Interviewer: The target is an HTH arsR-type domain-containing protein, with this sequence: MIPSEWSGTSGIFVALGDEQRQRILLSFEPDERMHITQIVAASTLSRSAVNHHLKVLRDSGVLQSEKVGKEVYFWINKEVMQDALTKVLNYIDTQI

The starting design is a 90-residue minibinder: SNADIYGILAMIGTVIFVLSVKAAIEAAGGDEEKAARAIAKIYEDWLAYNRIVEKLFGPEDKPDPEDDKEEDEELDKKWARISGADDDDQ

Co-folded model of the target and the binder:
């Protein structure tokens, strides 16, 4: 039985399970904050596809965003991803 | 609901992916090239599984083609509203 505390965690793995979203995340340098135009420039995807993937990543918590003046910047939430992976590894270690 | 099913299947796929990678490393017995080839196949199968699960149970959201036509300032405004609305001001 999958524990109830995993409900928020499932969204993380949905967000991480797509190749194009993985490529977007890999375009970030450690602790880098990126504007949409930088993310699109680093990607082979259209602006609309990038924007869609950013919404999925933001809604899951994998990316966070902040308004700086009129612009919005994104960065990776390492803690959320680490927590989700730890839960999977703990499940494997204790239940399998 | 489809959202609950989607999340559950994504979690199951992730567990199977992690277990498969661990098994492939053990089976390779320290042969890094053999492990890498097995892991590459496991990764591709995991991606294919995720696409099927998303098609069957994922949200029907699609890229907005208007975003391709928007200037940078308009996309910034769009994201600023989302980011401002999501702020947890105390």
């Amino acid at each position: 039985m999958i524990p109830s505390e995993w409900s928020g965690t499932s969204g993380i793995f949905v967000a991480l399970g797509d190749e194009q979203r993985q490529r977007i995340l890999l375009s970030f340098e450690p602790d880098e904050r990126m504007h949409i135009t930088q993310i699109v420039a680093a990607s082979t995807l259209s602006r609309s596809a990038v924007n869609h993937h950013l919404k999925v990543l933001r809604d899951s918590g994998v990316l966070q965003s902040e308004k700086v003046g009129k612009e919005v910047y994104f960065w990776i939430n390492k803690e959320v991803m680490q927590d989700a992976l730890t839960k999977v590894l703990n499940y494997i270690d204790t239940q399998i | 609901s489809n959202a609950d099913i989607y999340g559950i299947l994504a979690m199951i796929g992730t567990v199977i992916f992690v277990l498969s990678v661990k098994a492939a490393i053990e089976a390779a017995g320290g042969d890094e090239e053999k492990a890498a080839r097995a892991i590459a196949k496991i990764y591709e199968d995991w991606l294919a599984y995720n696409r099927i699960v998303e098609k069957l149970f994922g949200p029907e959201d699609k890229p907005d083609p208007e975003d391709d036509k928007e200037e940078d300032e308009e996309l910034d405004k769009k994201w600023a509203r989302i980011s401002g609305a999501d702020d947890d001001d105390q």

How does it sit?

Designer: The structures and binding effects here are all predicted, and none is measured. The binder's first helix lies against hydrophobic target residues, including F13, V14 and I92, and its second meets target G17 and Q22. A loop and the third helix run past target S48, while the fourth helix sets W79 among target I36, L54, V72 and F74.

Interviewer: What happens with N50H and K78W in the binder?

Designer: That design ranks far worse. N50, in the second helix, hydrogen-bonds to the backbone of target G17, while K78, in the fourth, has no stable contact. Histidine may fit poorly against that backbone, but the variant cannot be placed reliably, and either change could be responsible.

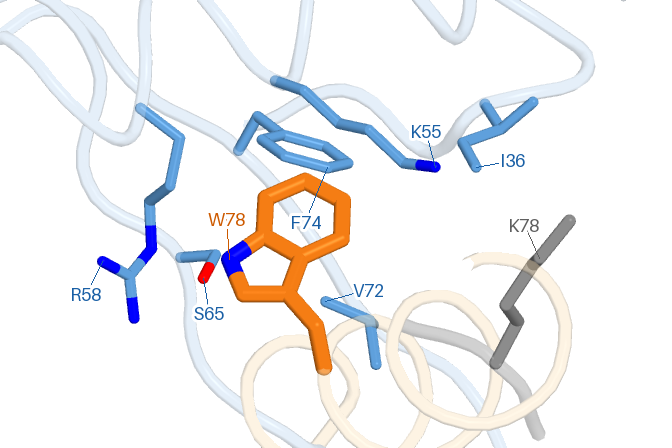
K78W is overlaid on the earlier pose near target K55 and R58, with the old side chain gray, the new one orange and target residues blue. In every panel, a dashed line is a polar contact in that particular model; some don't hold up in repeat predictions, and the text doesn't count them.

Interviewer: And E70K with W79T?

Designer: Binding is predicted to weaken greatly. The backbone of loop residue E70 bonds to target R47, and W79 fills its hydrophobic site while bonding to target N51. Threonine is probably too small to replace that ring, although no dependable structure emerges and the charge reversal may also matter.

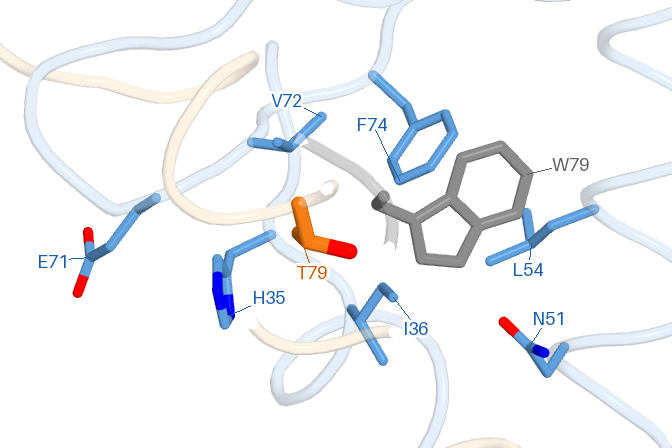
W79T is overlaid on the earlier pose among target I36, N51, L54, V72 and F74.

Interviewer: What about W46N and D61H?

Designer: They rank far worse. W46, in the second helix, rests against target G17, and loop residue D61 only grazes target H52. Glycine leaves a surface that a broad ring can cover, so losing tryptophan may be costly, but the new binding arrangement is uncertain.

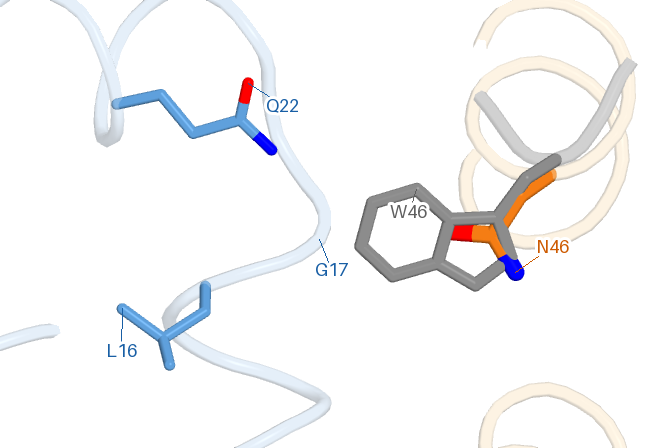
W46N is shown with target L16, G17 and Q22.

Interviewer: How do D76Q and S83L fare in the fourth helix?

Designer: The ranking is about the same. Q76 keeps the hydrogen bond to target H35, replaces a like-charge encounter with target E71 with a hydrogen bond, and reaches the backbone of target V72. L83 trades serine's bond to target S65 for packing there and on E66 and V72. Binder A10 and W79 lose some packing, perhaps offsetting those gains. The start remains the working design.

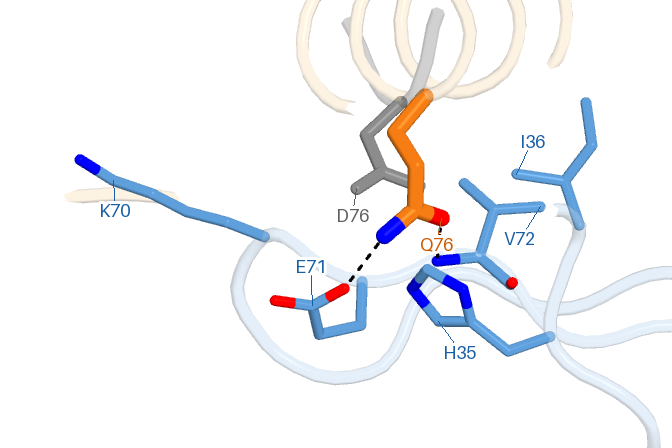
D76Q is shown with target H35, I36, E71 and V72.

Interviewer: What do G7I and I82Y do?

Designer: They are predicted to weaken binding sharply. G7, in the first helix, lightly brushes target S10 and V14, as I82, in the fourth, does target R58. Larger side chains might crowd the interface, but there is no trustworthy pose to confirm that.

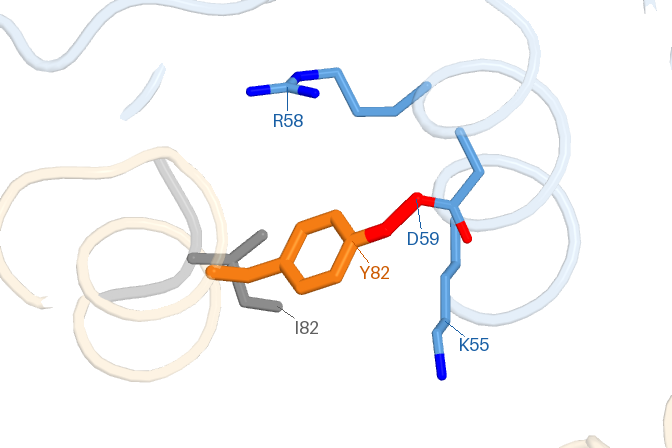
I82Y is shown with target K55, R58 and D59.

Interviewer: And S83I alone?

Designer: It ranks better and becomes the working design. Serine's hydrogen bond to target S65 gives way to packing against target R58, E66 and V72. Binder D76 also gains a bond to the backbone of target V72, and the binder's A85 backbone gains one to target K67. A branched hydrophobic side chain seems to seat this end of the helix well.

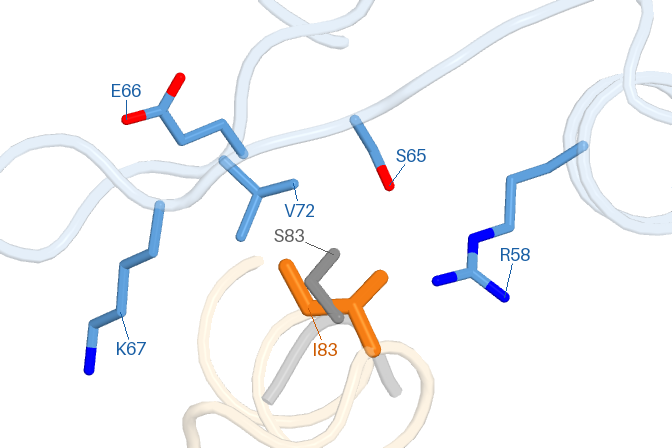
S83I is shown with target R58, S65, E66 and V72.

Interviewer: From there, what about I8K and I83Y?

Designer: The pair ranks worse. In the first helix, lysine gives up most of I8's contact with target I2. Y83 leaves target E66 and V72 for K55 and D59, hydrogen-bonding to the latter, and the bonds just gained by binder D76 and A85 disappear. The cost could arise at either site.

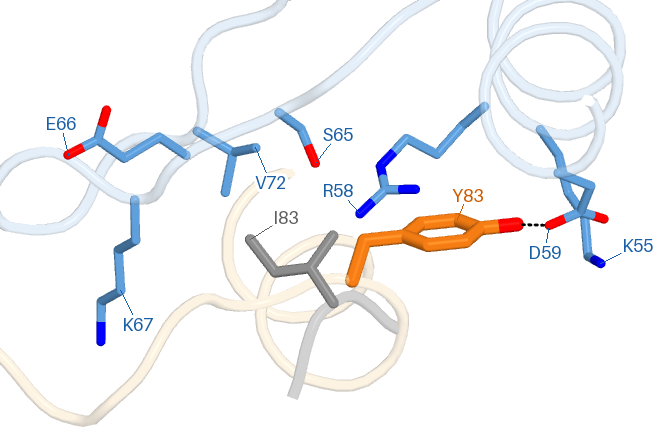
I83Y is shown with target K55, R58, D59 and V72.

Interviewer: How about D64T with P65S?

Designer: That design ranks far worse. Both original residues sit where the loop enters the third helix, hardly touching target S48. Those contacts don't explain the result, and the variant has no reliable placement. Aspartate and proline often help start a helix, so local shape may suffer.

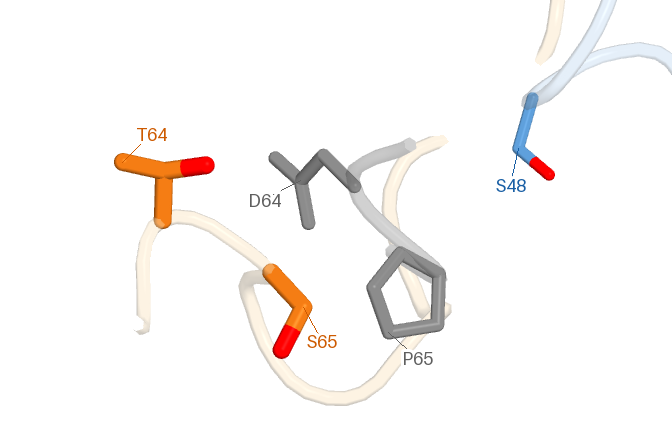
D64T and P65S are overlaid on the earlier pose beside target S48.

Interviewer: What does I8L do?

Designer: Predicted binding is essentially unchanged. Leucine lies against target I2 as isoleucine does, although binder M11 loses contact with target T9 and F13. Either hydrophobic side chain seems acceptable, and the working design keeps I8.

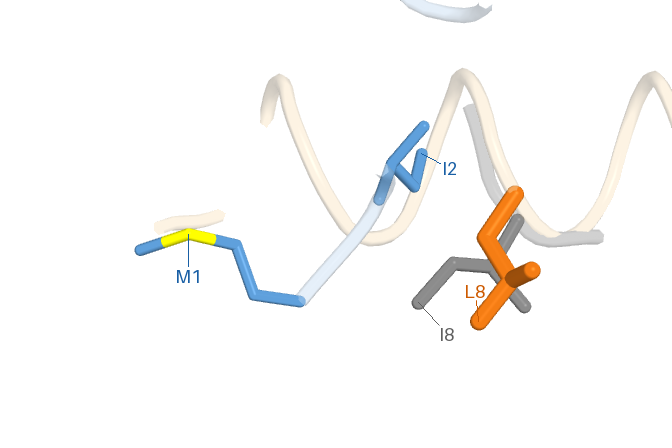
I8L is shown with target M1 and I2.

Interviewer: And the binder changes E71T and D76N?

Designer: Together they are predicted to strengthen binding, and both carry forward. Loop position 71 only skims target R47 before and after. N76 loses aspartate's bond to target H35, but packs against target I36 and V72 and bonds to the target backbone at K70 as well as V72. Binder L75 and W79 also gain contact with target I36. Removing a negative charge beside target E71 plausibly helps, though the earlier D76Q pair does that without improving, and neither change here is isolated.

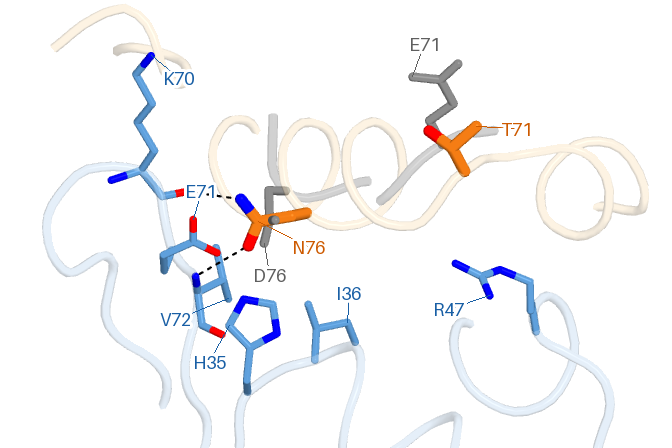
D76N and E71T are shown with target I36, R47, K70, E71 and V72.

Interviewer: What about L75N, in the fourth helix?

Designer: It ranks about level. Leucine's packing against target I36 is exchanged for contact with target R47 and a hydrogen bond to target N51, while binder T14 loses target V88. The trade appears even, and L75 stays.

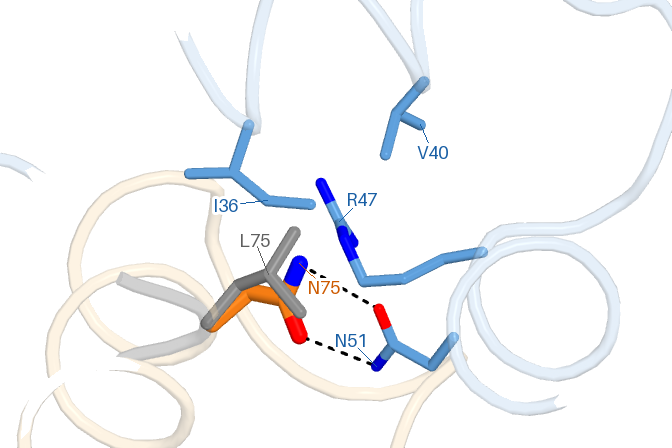
L75N is shown with target I36, R47 and N51.

Interviewer: And D86N, farther along that helix?

Designer: The ranking hardly moves. In this comparison neither side chain holds a lasting target contact, which may explain the tolerance despite some packing lost elsewhere. D86 stays.

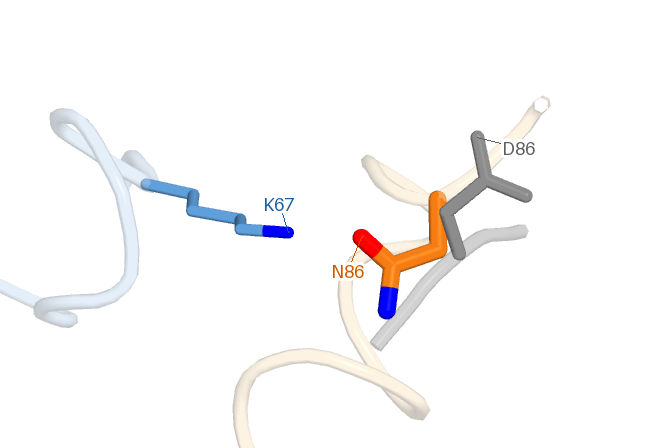
D86N is shown with target K67.

Interviewer: How does I8V with E70L compare?

Designer: It ranks better, and both changes enter the working design. Valine preserves the packing against target I2, while binder position 70 only brushes target R47 with either side chain. The contacts don't account for the gain or show which change supplies it.

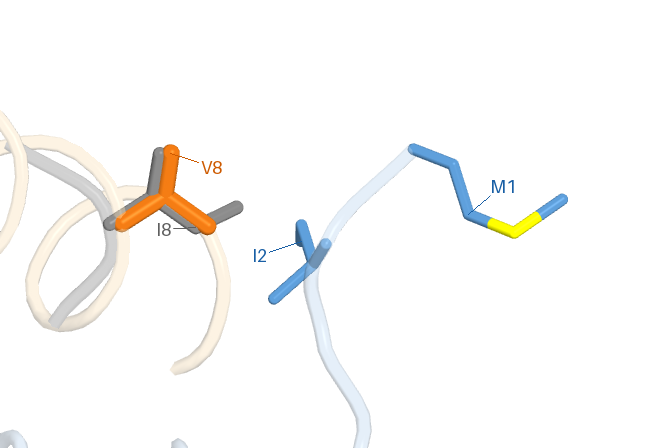
I8V is shown with target M1 and I2.

Interviewer: What about E26K and K62P?

Designer: Predicted binding stays much the same. Position 26, in the first helix, has no consistent contact either way, and loop position 62 remains at the edge of target H52. The binder's D61 backbone gains a hydrogen bond to that histidine without evident benefit. Neither change is kept.

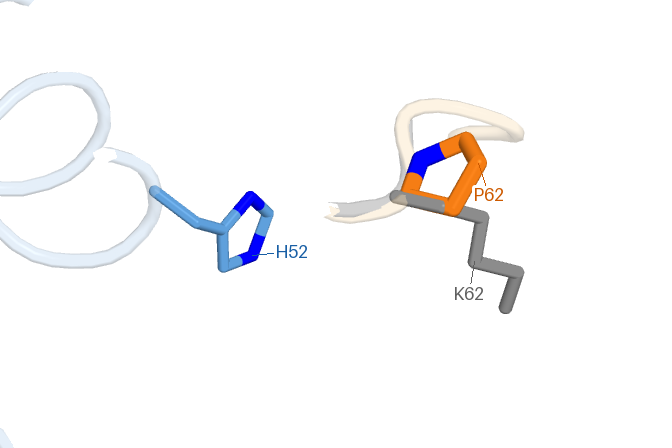
K62P is shown with target H52.

Interviewer: And W46Y by itself?

Designer: It ranks worse. Tryptophan lies against target G17, whereas tyrosine only grazes that residue and target F13. This isolated change suggests that an aromatic ring is not enough, and that tryptophan's broader face matters.

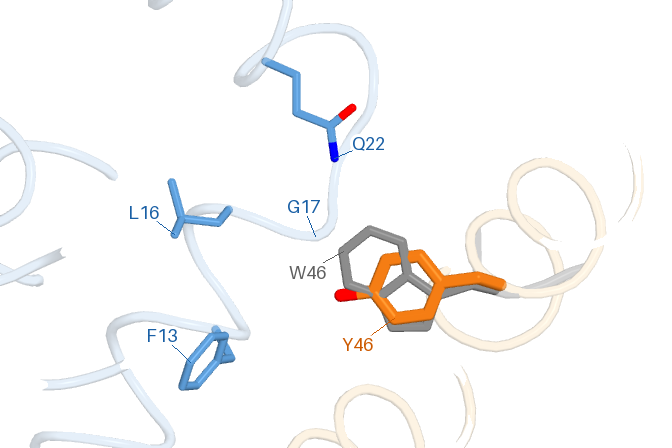
W46Y is shown with target F13, L16, G17 and Q22.

Interviewer: What happens with V18W and A80V?

Designer: Binding is predicted to weaken greatly. In the first helix, V18 meets target I92, but tryptophan finds no stable contact. In the fourth, position 80 shifts from target K67 to V72. Binder M11 and T14 also lose target T9 and V88, respectively. Added bulk may unsettle the first helix, though either change could contribute.

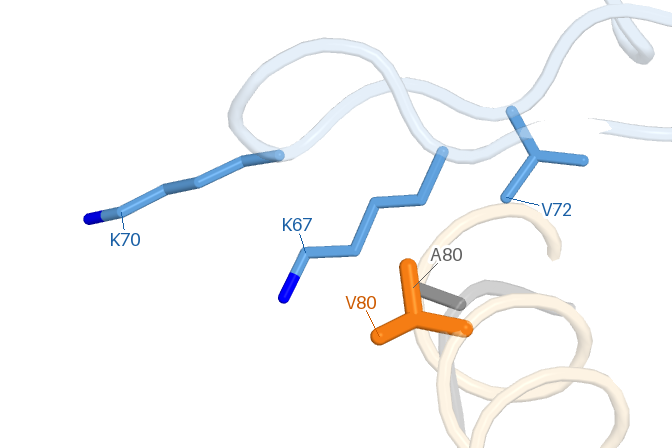
A80V is shown with target K67, K70 and V72.

Interviewer: How about V15A and D67K?

Designer: That design ranks far worse. In the first helix, V15 touches target Y91 and I92, while alanine reaches only I92. In the third, lysine loses D67's packing against target S48 and its hydrogen bond to target N51. Both losses are plausible causes.

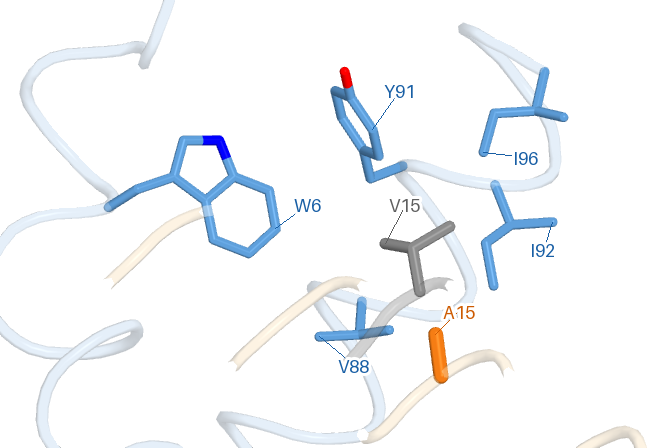
V15A is shown with target V88, Y91 and I92.

Interviewer: What does N50S do?

Designer: It is predicted to weaken binding sharply. Serine keeps the bond to the backbone of target G17 and adds one to target Q22, but binder W46 loses its packing on that glycine. The shorter side chain may shift how the second helix sits, at a cost the extra bond cannot repay.

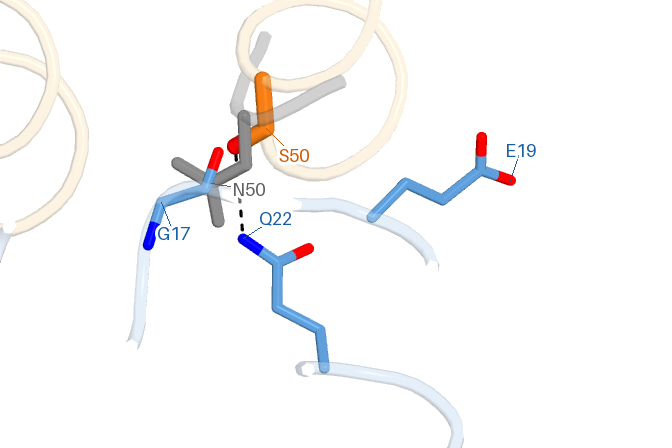
N50S is shown near target G17, E19 and Q22, with the old binder overlaid on the new pose.

Interviewer: And W46F with I83L?

Designer: The pair ranks far worse. Phenylalanine loses tryptophan's hold on target G17. L83 keeps isoleucine's contacts with target S65 and V72 and adds R58, E66 and K67. The W46Y result makes the smaller ring the likelier cause, but leucine cannot be excluded.

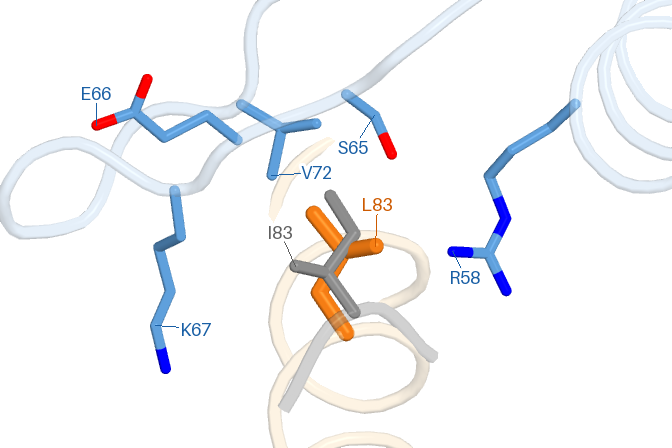
I83L is shown with target R58, S65, E66, K67 and V72.

Interviewer: Which design ranks best overall?

Designer: The one carrying I8V, E70L, E71T, D76N and S83I. It ranks far better than the start and has a confidently predicted interface. Its sequence is: SNADIYGVLAMIGTVIFVLSVKAAIEAAGGDEEKAARAIAKIYEDWLAYNRIVEKLFGPEDKPDPEDDKLTDEELNKKWARIIGADDDDQ

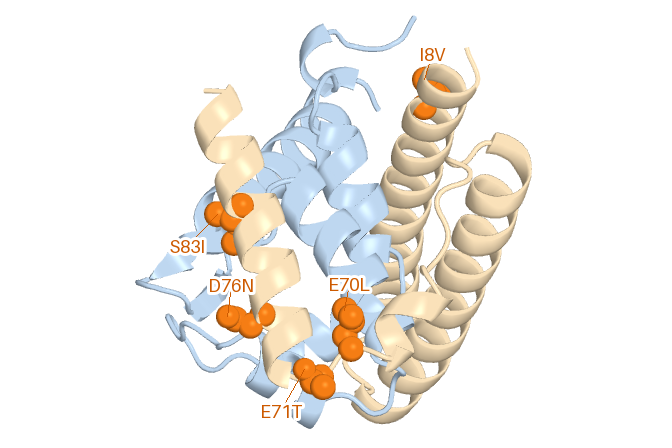
The whole final complex shows the target in pale blue and the binder in pale orange, with side chains that differ from the start as orange spheres.

Interviewer: What does this target want from a binder?

Designer: The predictions favor moderately sized hydrophobic side chains along the first helix, with V8, M11, V15 and V18 covering target I2, F13, Y91 and I92. Around target G17, they favor tryptophan at binder position 46 and asparagine at 50, each supported by a single change. In the modelled complex, binder D67, D68 and D72 supply polar contacts to target N51, S48 and R47. In the fourth helix, W79 fills a broad hydrophobic site, neutral N76 bonds to the target backbone, and isoleucine is preferred to serine at 83.

The predictions argue most directly against shrinking binder residues 46 or 50. Paired changes also suggest caution about shrinking 15 or 79, enlarging 7 or 18, reversing the charge at 67, or replacing D64 and P65. Extra hydrogen bonds alone do not ensure stronger predicted binding, particularly when packing is lost nearby.